A phenylalanine sits on a loop of our target, a bacterial acyl carrier protein, in a site made of both helices and loops. Facing it is our binder, a nanobody. Every structure and binding effect here is computed, and none is measured.

The target sequence is: MASTESKVRDLVNQHLSLDREPDFDVGLGESDVSSVDAVAFVKKVGEAFGVEIPAEQVAQFQNLRDLVNYLDSQAA

The starting nanobody is: QVQLQESGGGLVQPGGSLRLSCAASGSFSLIIGMGWYRQAPGKQREQVATISMFAIIYYADSVKGRFTISRDNAKNTVYLQMNSLKPEDTAVYYCNAEILLSPNEGKESWGQGTQVTVSS

Numbering runs sequentially along each chain, without an antibody scheme, which makes that phenylalanine F61. The binder's CDR2 loop lies against it and along target residues G27 to E30. CDR1 meets the helix carrying target E56 and A59, while CDR3 reaches target S35, V39 and K43. Each variant is made from the best design so far, the incumbent, and compared with it.

Is P103E, in CDR3, an upgrade? No, the prediction is more of a sidegrade. The proline only grazes target V39, and the glutamate finds no lasting partner. This position seems too peripheral for the new charge to matter, and the starting design remains the incumbent.

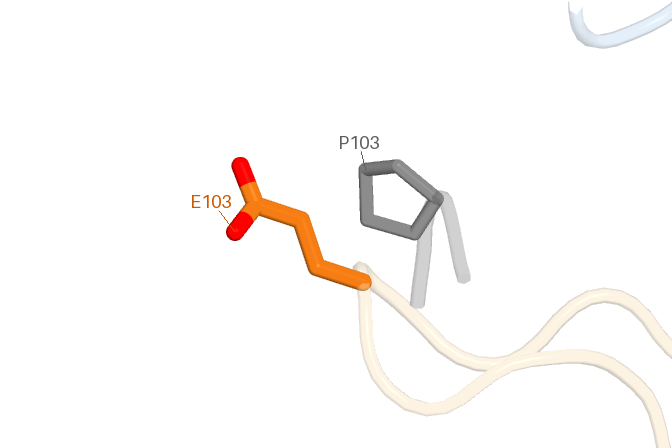
P103E is shown with the old binder laid onto the new pose, the old side chain gray and the new one orange, with no target residue (blue in close-ups) near enough to draw. Here and below, any dashes link polar atoms that lie close in one sampled model; only those that persist from model to model count as bonds in the text.

Does the M53I variant, in CDR2, enhance binding? Yes, it is predicted to. Methionine rests against target A38, V39 and V58, and isoleucine keeps these while adding A59. Nearby, binder I32 picks up target V39, and binder F54 lets go of target A38. A stiffer, branched side chain plausibly fits this nonpolar helical surface better than a flexible one. M53I is carried forward.

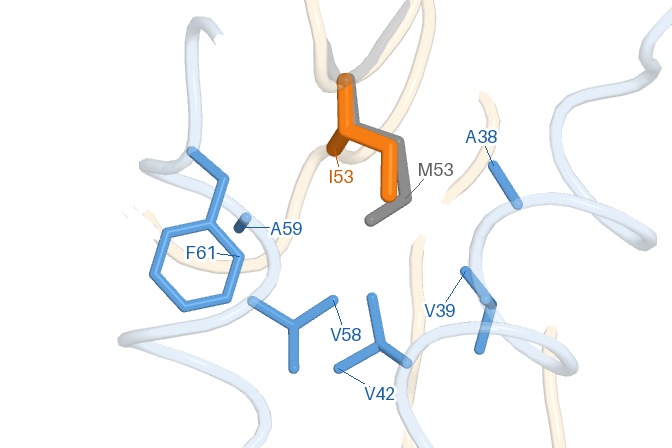
M53I is shown among target A38, V39, V42, V58, A59 and F61.

What do you think: does I57P, in CDR2, push affinity up or down? Down, and a long way, in the prediction. Isoleucine lies against target G29 and E30, and its backbone hydrogen-bonds to those of target G29 and S31. Proline loses the bonds and merely brushes target L28 and E30, while binder L30, I32 and A55 also shed contacts. Proline has no amide hydrogen to donate and restricts the backbone, which probably spoils the pairing between the loops. Isoleucine stays.

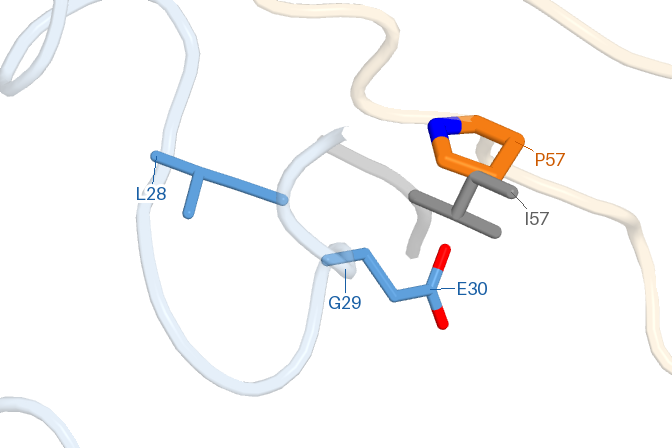
I57P is shown beside target L28, G29 and E30.

Would I56V, next door, disrupt binding? Yes, modelled binding weakens. Valine still touches target L28 and V33, as isoleucine does, but with one carbon fewer it probably fills the space less well. Binder I57 also loses its backbone bond to target S31, and binder F54 regains target A38. The incumbent stands.

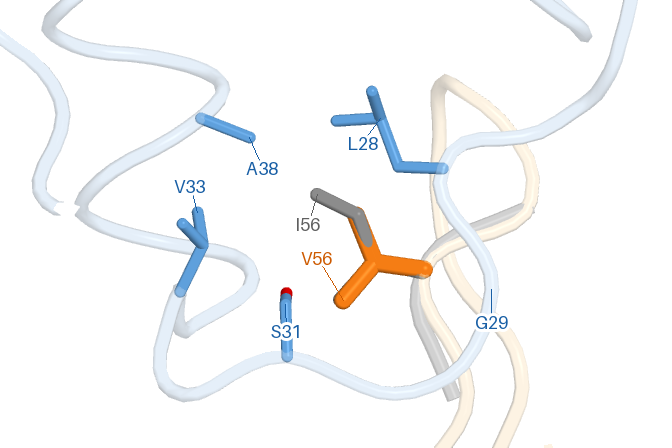
I56V is shown with target L28, G29, S31, V33 and A38.

Does binding survive F54Y, in CDR2, intact? No, it is predicted to weaken severely. The phenylalanine nestles among target L28, F41, V42, F61, N63, L64 and L67, with backbone hydrogen bonds to L28 and F61. Tyrosine keeps most of this, trading target F41 for A38, while binder I57 loses its bond to target S31. Those shifts look small for so large an effect. The likely cost is burying a hydroxyl in a greasy pocket with no partner to replace water. Phenylalanine is retained.

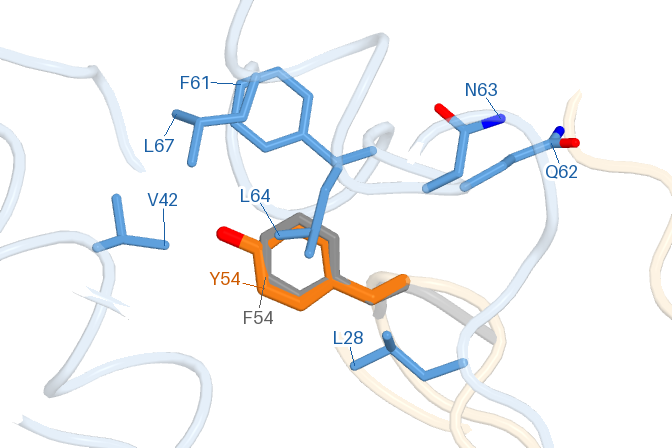
F54Y is shown among target L28, V42, F61, Q62, N63, L64 and L67.

Is Y59H, in CDR2, an upgrade? No, it computes as a sidegrade. Tyrosine leans on target E30, whereas histidine hydrogen-bonds to it. One modest interaction apparently replaces another of similar worth, so the incumbent keeps its tyrosine.

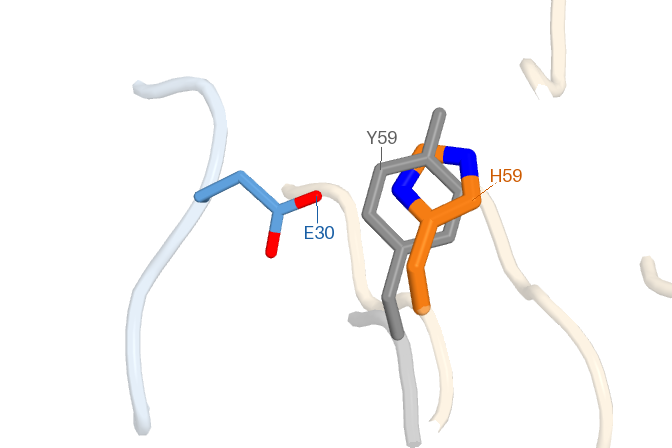
Y59H is shown beside target E30.

Does the I56W variant enhance binding? No, it sharply reduces predicted binding. Tryptophan keeps isoleucine's contacts with target L28 and V33, reaches L16, S31 and A38 as well, and hydrogen-bonds to S31. The added contacts do not explain the result. Perhaps the large ring fits only with strain, a reminder that touching more of a target need not mean fitting it better. The edit is dropped.

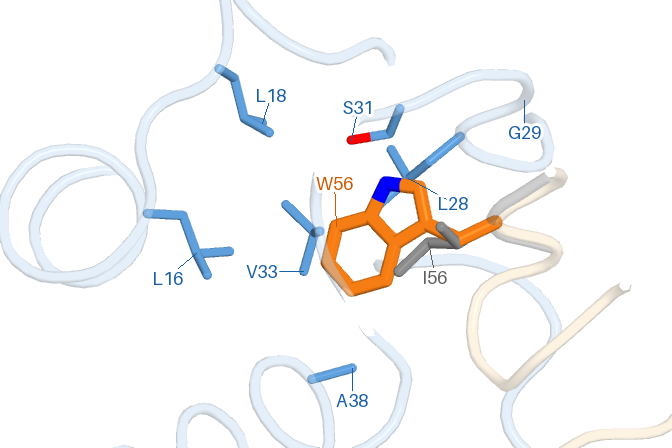
I56W is shown with target L16, L18, L28, G29, S31, V33 and A38.

I'd welcome your opinion: does S29G, in CDR1, move affinity up or down? Down, by the computation. Serine only skims target E56 and A59, and glycine gains a backbone hydrogen bond to E56. But binder L30 comes away from target E56, binder I32 from target A59, and binder I57 from target S31. Glycine's flexibility may let the loop settle differently at its neighbours' expense. Serine remains.

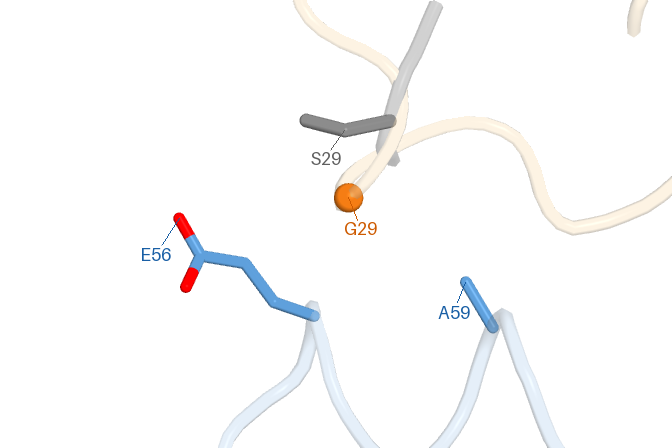
S29G is shown near target E56 and A59.

Would S29T disrupt binding? No, predicted binding looks undisturbed. Threonine lightly touches target A59 and Q60 in place of E56 and A59, so it stays at the fringe. The bond from binder I57 to target S31 disappears here too, which suggests that its loss alone does not explain the setbacks in other variants. The incumbent is unchanged.

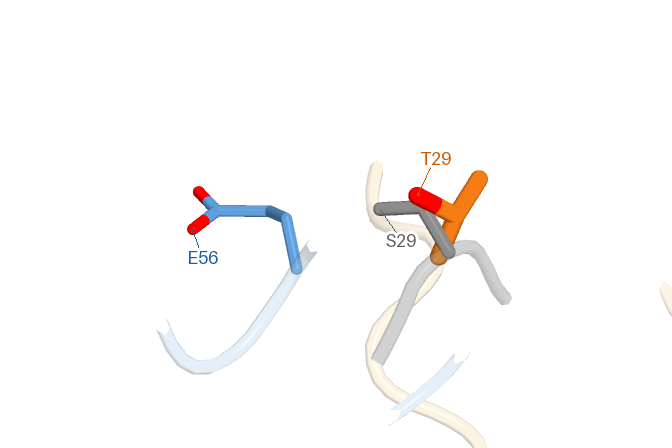
S29T is shown near target E56.

Does binding come through I53V intact? No, it weakens in the model. Isoleucine spans target A38, V39, V58 and A59, but valine holds only V58. Elsewhere, CDR1 loses packing against target E56 and A59, among other shifts. Valine is branched too, so branching alone seems insufficient without the reach to cover this patch. Isoleucine keeps its place.

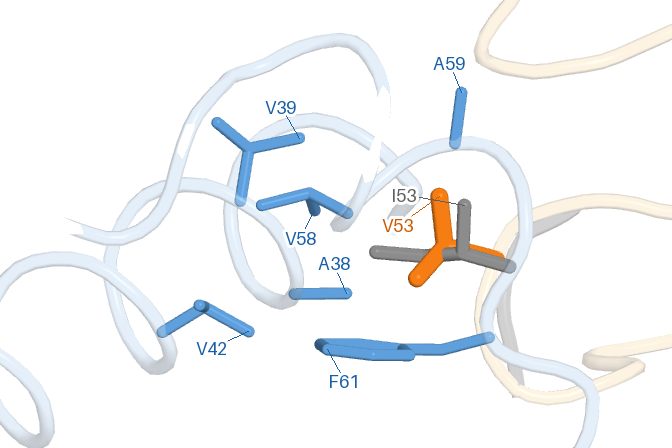
I53V is shown among target A38, V39, V42, V58, A59 and F61.

Is Y59R an upgrade? No, another predicted sidegrade. Arginine lies against target E30 as tyrosine does, and adds a salt bridge to it. The attraction may be offset by the cost of stripping water from the charges and ordering a long side chain. Tyrosine, histidine and arginine fare about equally, and tyrosine stays.

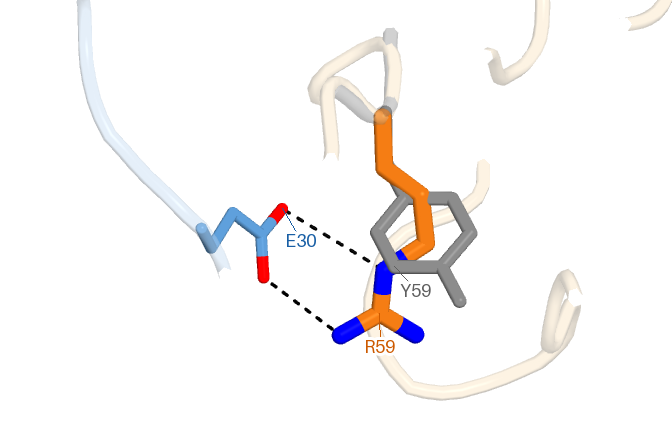
Y59R is shown beside target E30.

Does the L30K variant, in CDR1, enhance binding? Yes, computed binding improves. Both leucine and lysine rest on the target's A55 and E56, and the only other change is that binder I32 loses target V39, so the contacts offer no clear reason. Lysine's hydrocarbon stem may preserve the packing while its positive tip suits the acidic E56, although no salt bridge appears. L30K joins M53I in the incumbent.

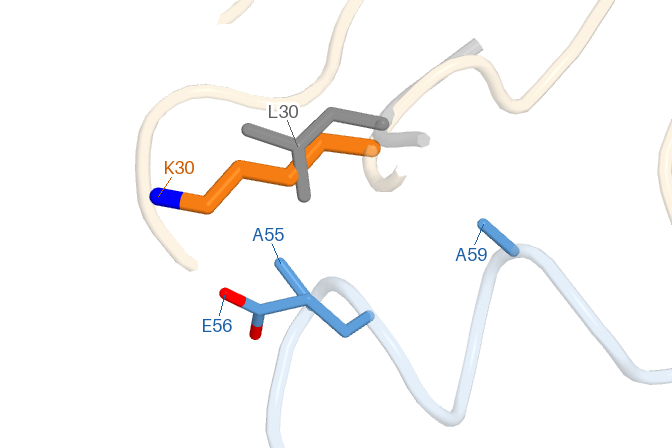
L30K is shown with the target's A55, E56 and A59.

Which way would you expect A55D, in the binder's CDR2, to push affinity? Neither direction, it seems from the prediction. Aspartate keeps alanine's backbone hydrogen bond to target G29, adds one to target Q62, and settles against target G27 and Q62. Those gains may be cancelled by the price of bringing a charge into the interface. The incumbent keeps alanine.

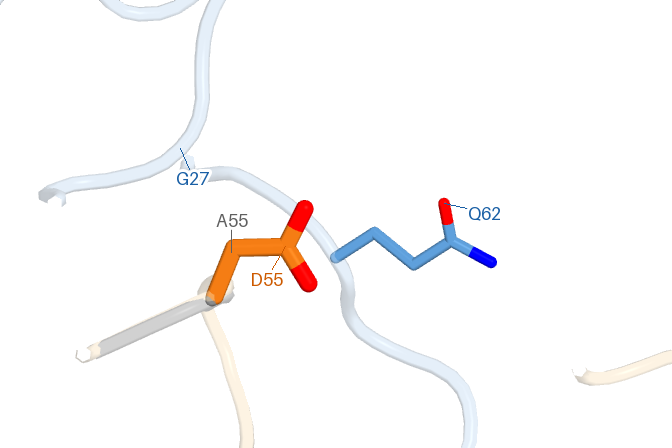
The binder edit A55D is shown with target G27 and Q62.

Would S29D disrupt binding? No, modelled binding looks much the same. Aspartate sits more firmly against target E56 than serine does, but it also brings like charges together, and the effects may balance. Serine stays, at a position where only glycine, of the replacements tried, carries a cost.

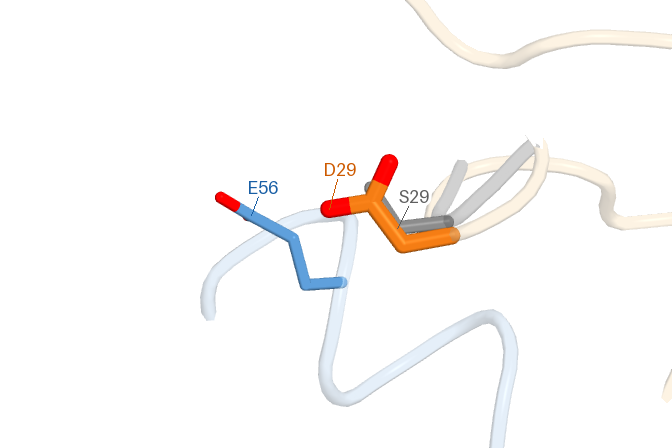
S29D is shown beside target E56.

Does binding survive I56T intact? No, it is predicted to weaken. Threonine holds target V33 but loses L28, and a new contact between binder I57 and target G29 does not make up for it. With valine smaller, threonine smaller and more polar, and tryptophan much larger, the best reading is that this spot suits a nonpolar side chain of isoleucine's size. The incumbent holds.

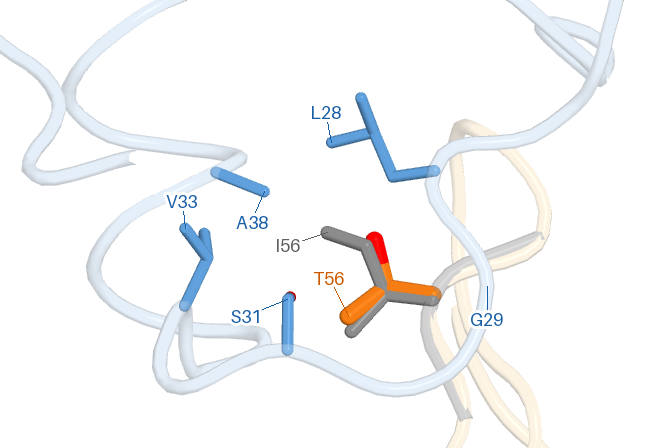
I56T is shown with target L28, G29, S31, V33 and A38.

Is S52I, in CDR2, an upgrade? Yes, a predicted upgrade. Serine hardly reaches target S35, whereas isoleucine sits snugly against it. The larger side chain probably fills a gap beside that helix, and even a polar residue like S35 offers carbon surface to lean on. S52I is carried forward.

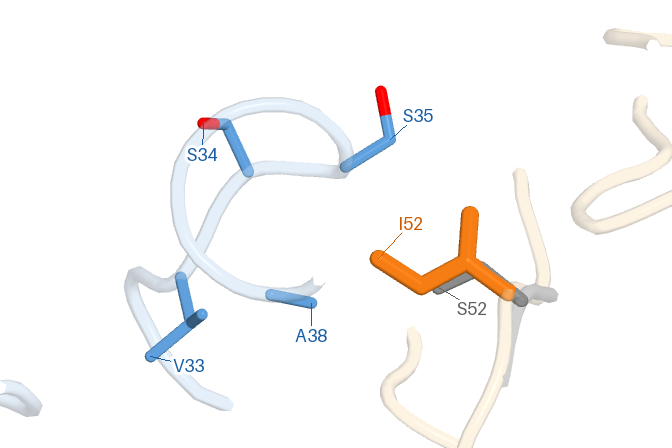
S52I is shown with target V33, S34, S35 and A38.

The best design overall combines M53I, L30K and S52I. It is predicted to bind far better than the starting nanobody, and its interface is modelled with confidence.

Its sequence is: QVQLQESGGGLVQPGGSLRLSCAASGSFSKIIGMGWYRQAPGKQREQVATIIIFAIIYYADSVKGRFTISRDNAKNTVYLQMNSLKPEDTAVYYCNAEILLSPNEGKESWGQGTQVTVSS

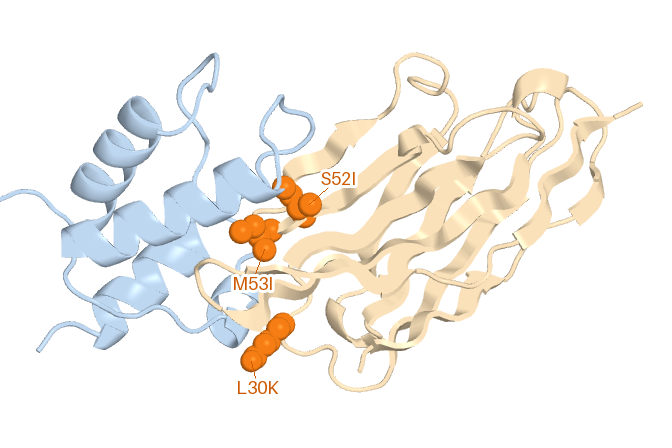
The whole final complex is shown with the target pale blue, the binder pale orange and the side chains that differ from the start as orange spheres.

So what does this target want from a binder? The predictions favor an interface carried by CDR2. At its centre, binder F54 places a plain aromatic ring in the pocket around target L28, F41 and F61, while the backbone of binder positions 54, 55 and 57 pairs with the target's loops. Around that anchor they favor isoleucine at binder position 52 against target S35, at 53 against target A38, V58 and A59, and at 56 against target L28 and V33. In CDR1, they prefer lysine to leucine at position 30, beside target E56.

Binder K64, N73, E98 and N104 make polar links to target E30, Q62, S35 and K43 respectively, though no variant tests their worth. Binder positions 29, 55, 59 and 103 accept the polar or charged replacements tried, without predicted gain. What the predictions advise against in the binder is a hydroxyl on the ring at 54, proline at 57 and tryptophan at 56, and, less severely, shorter side chains at 53 or 56 and glycine at 29.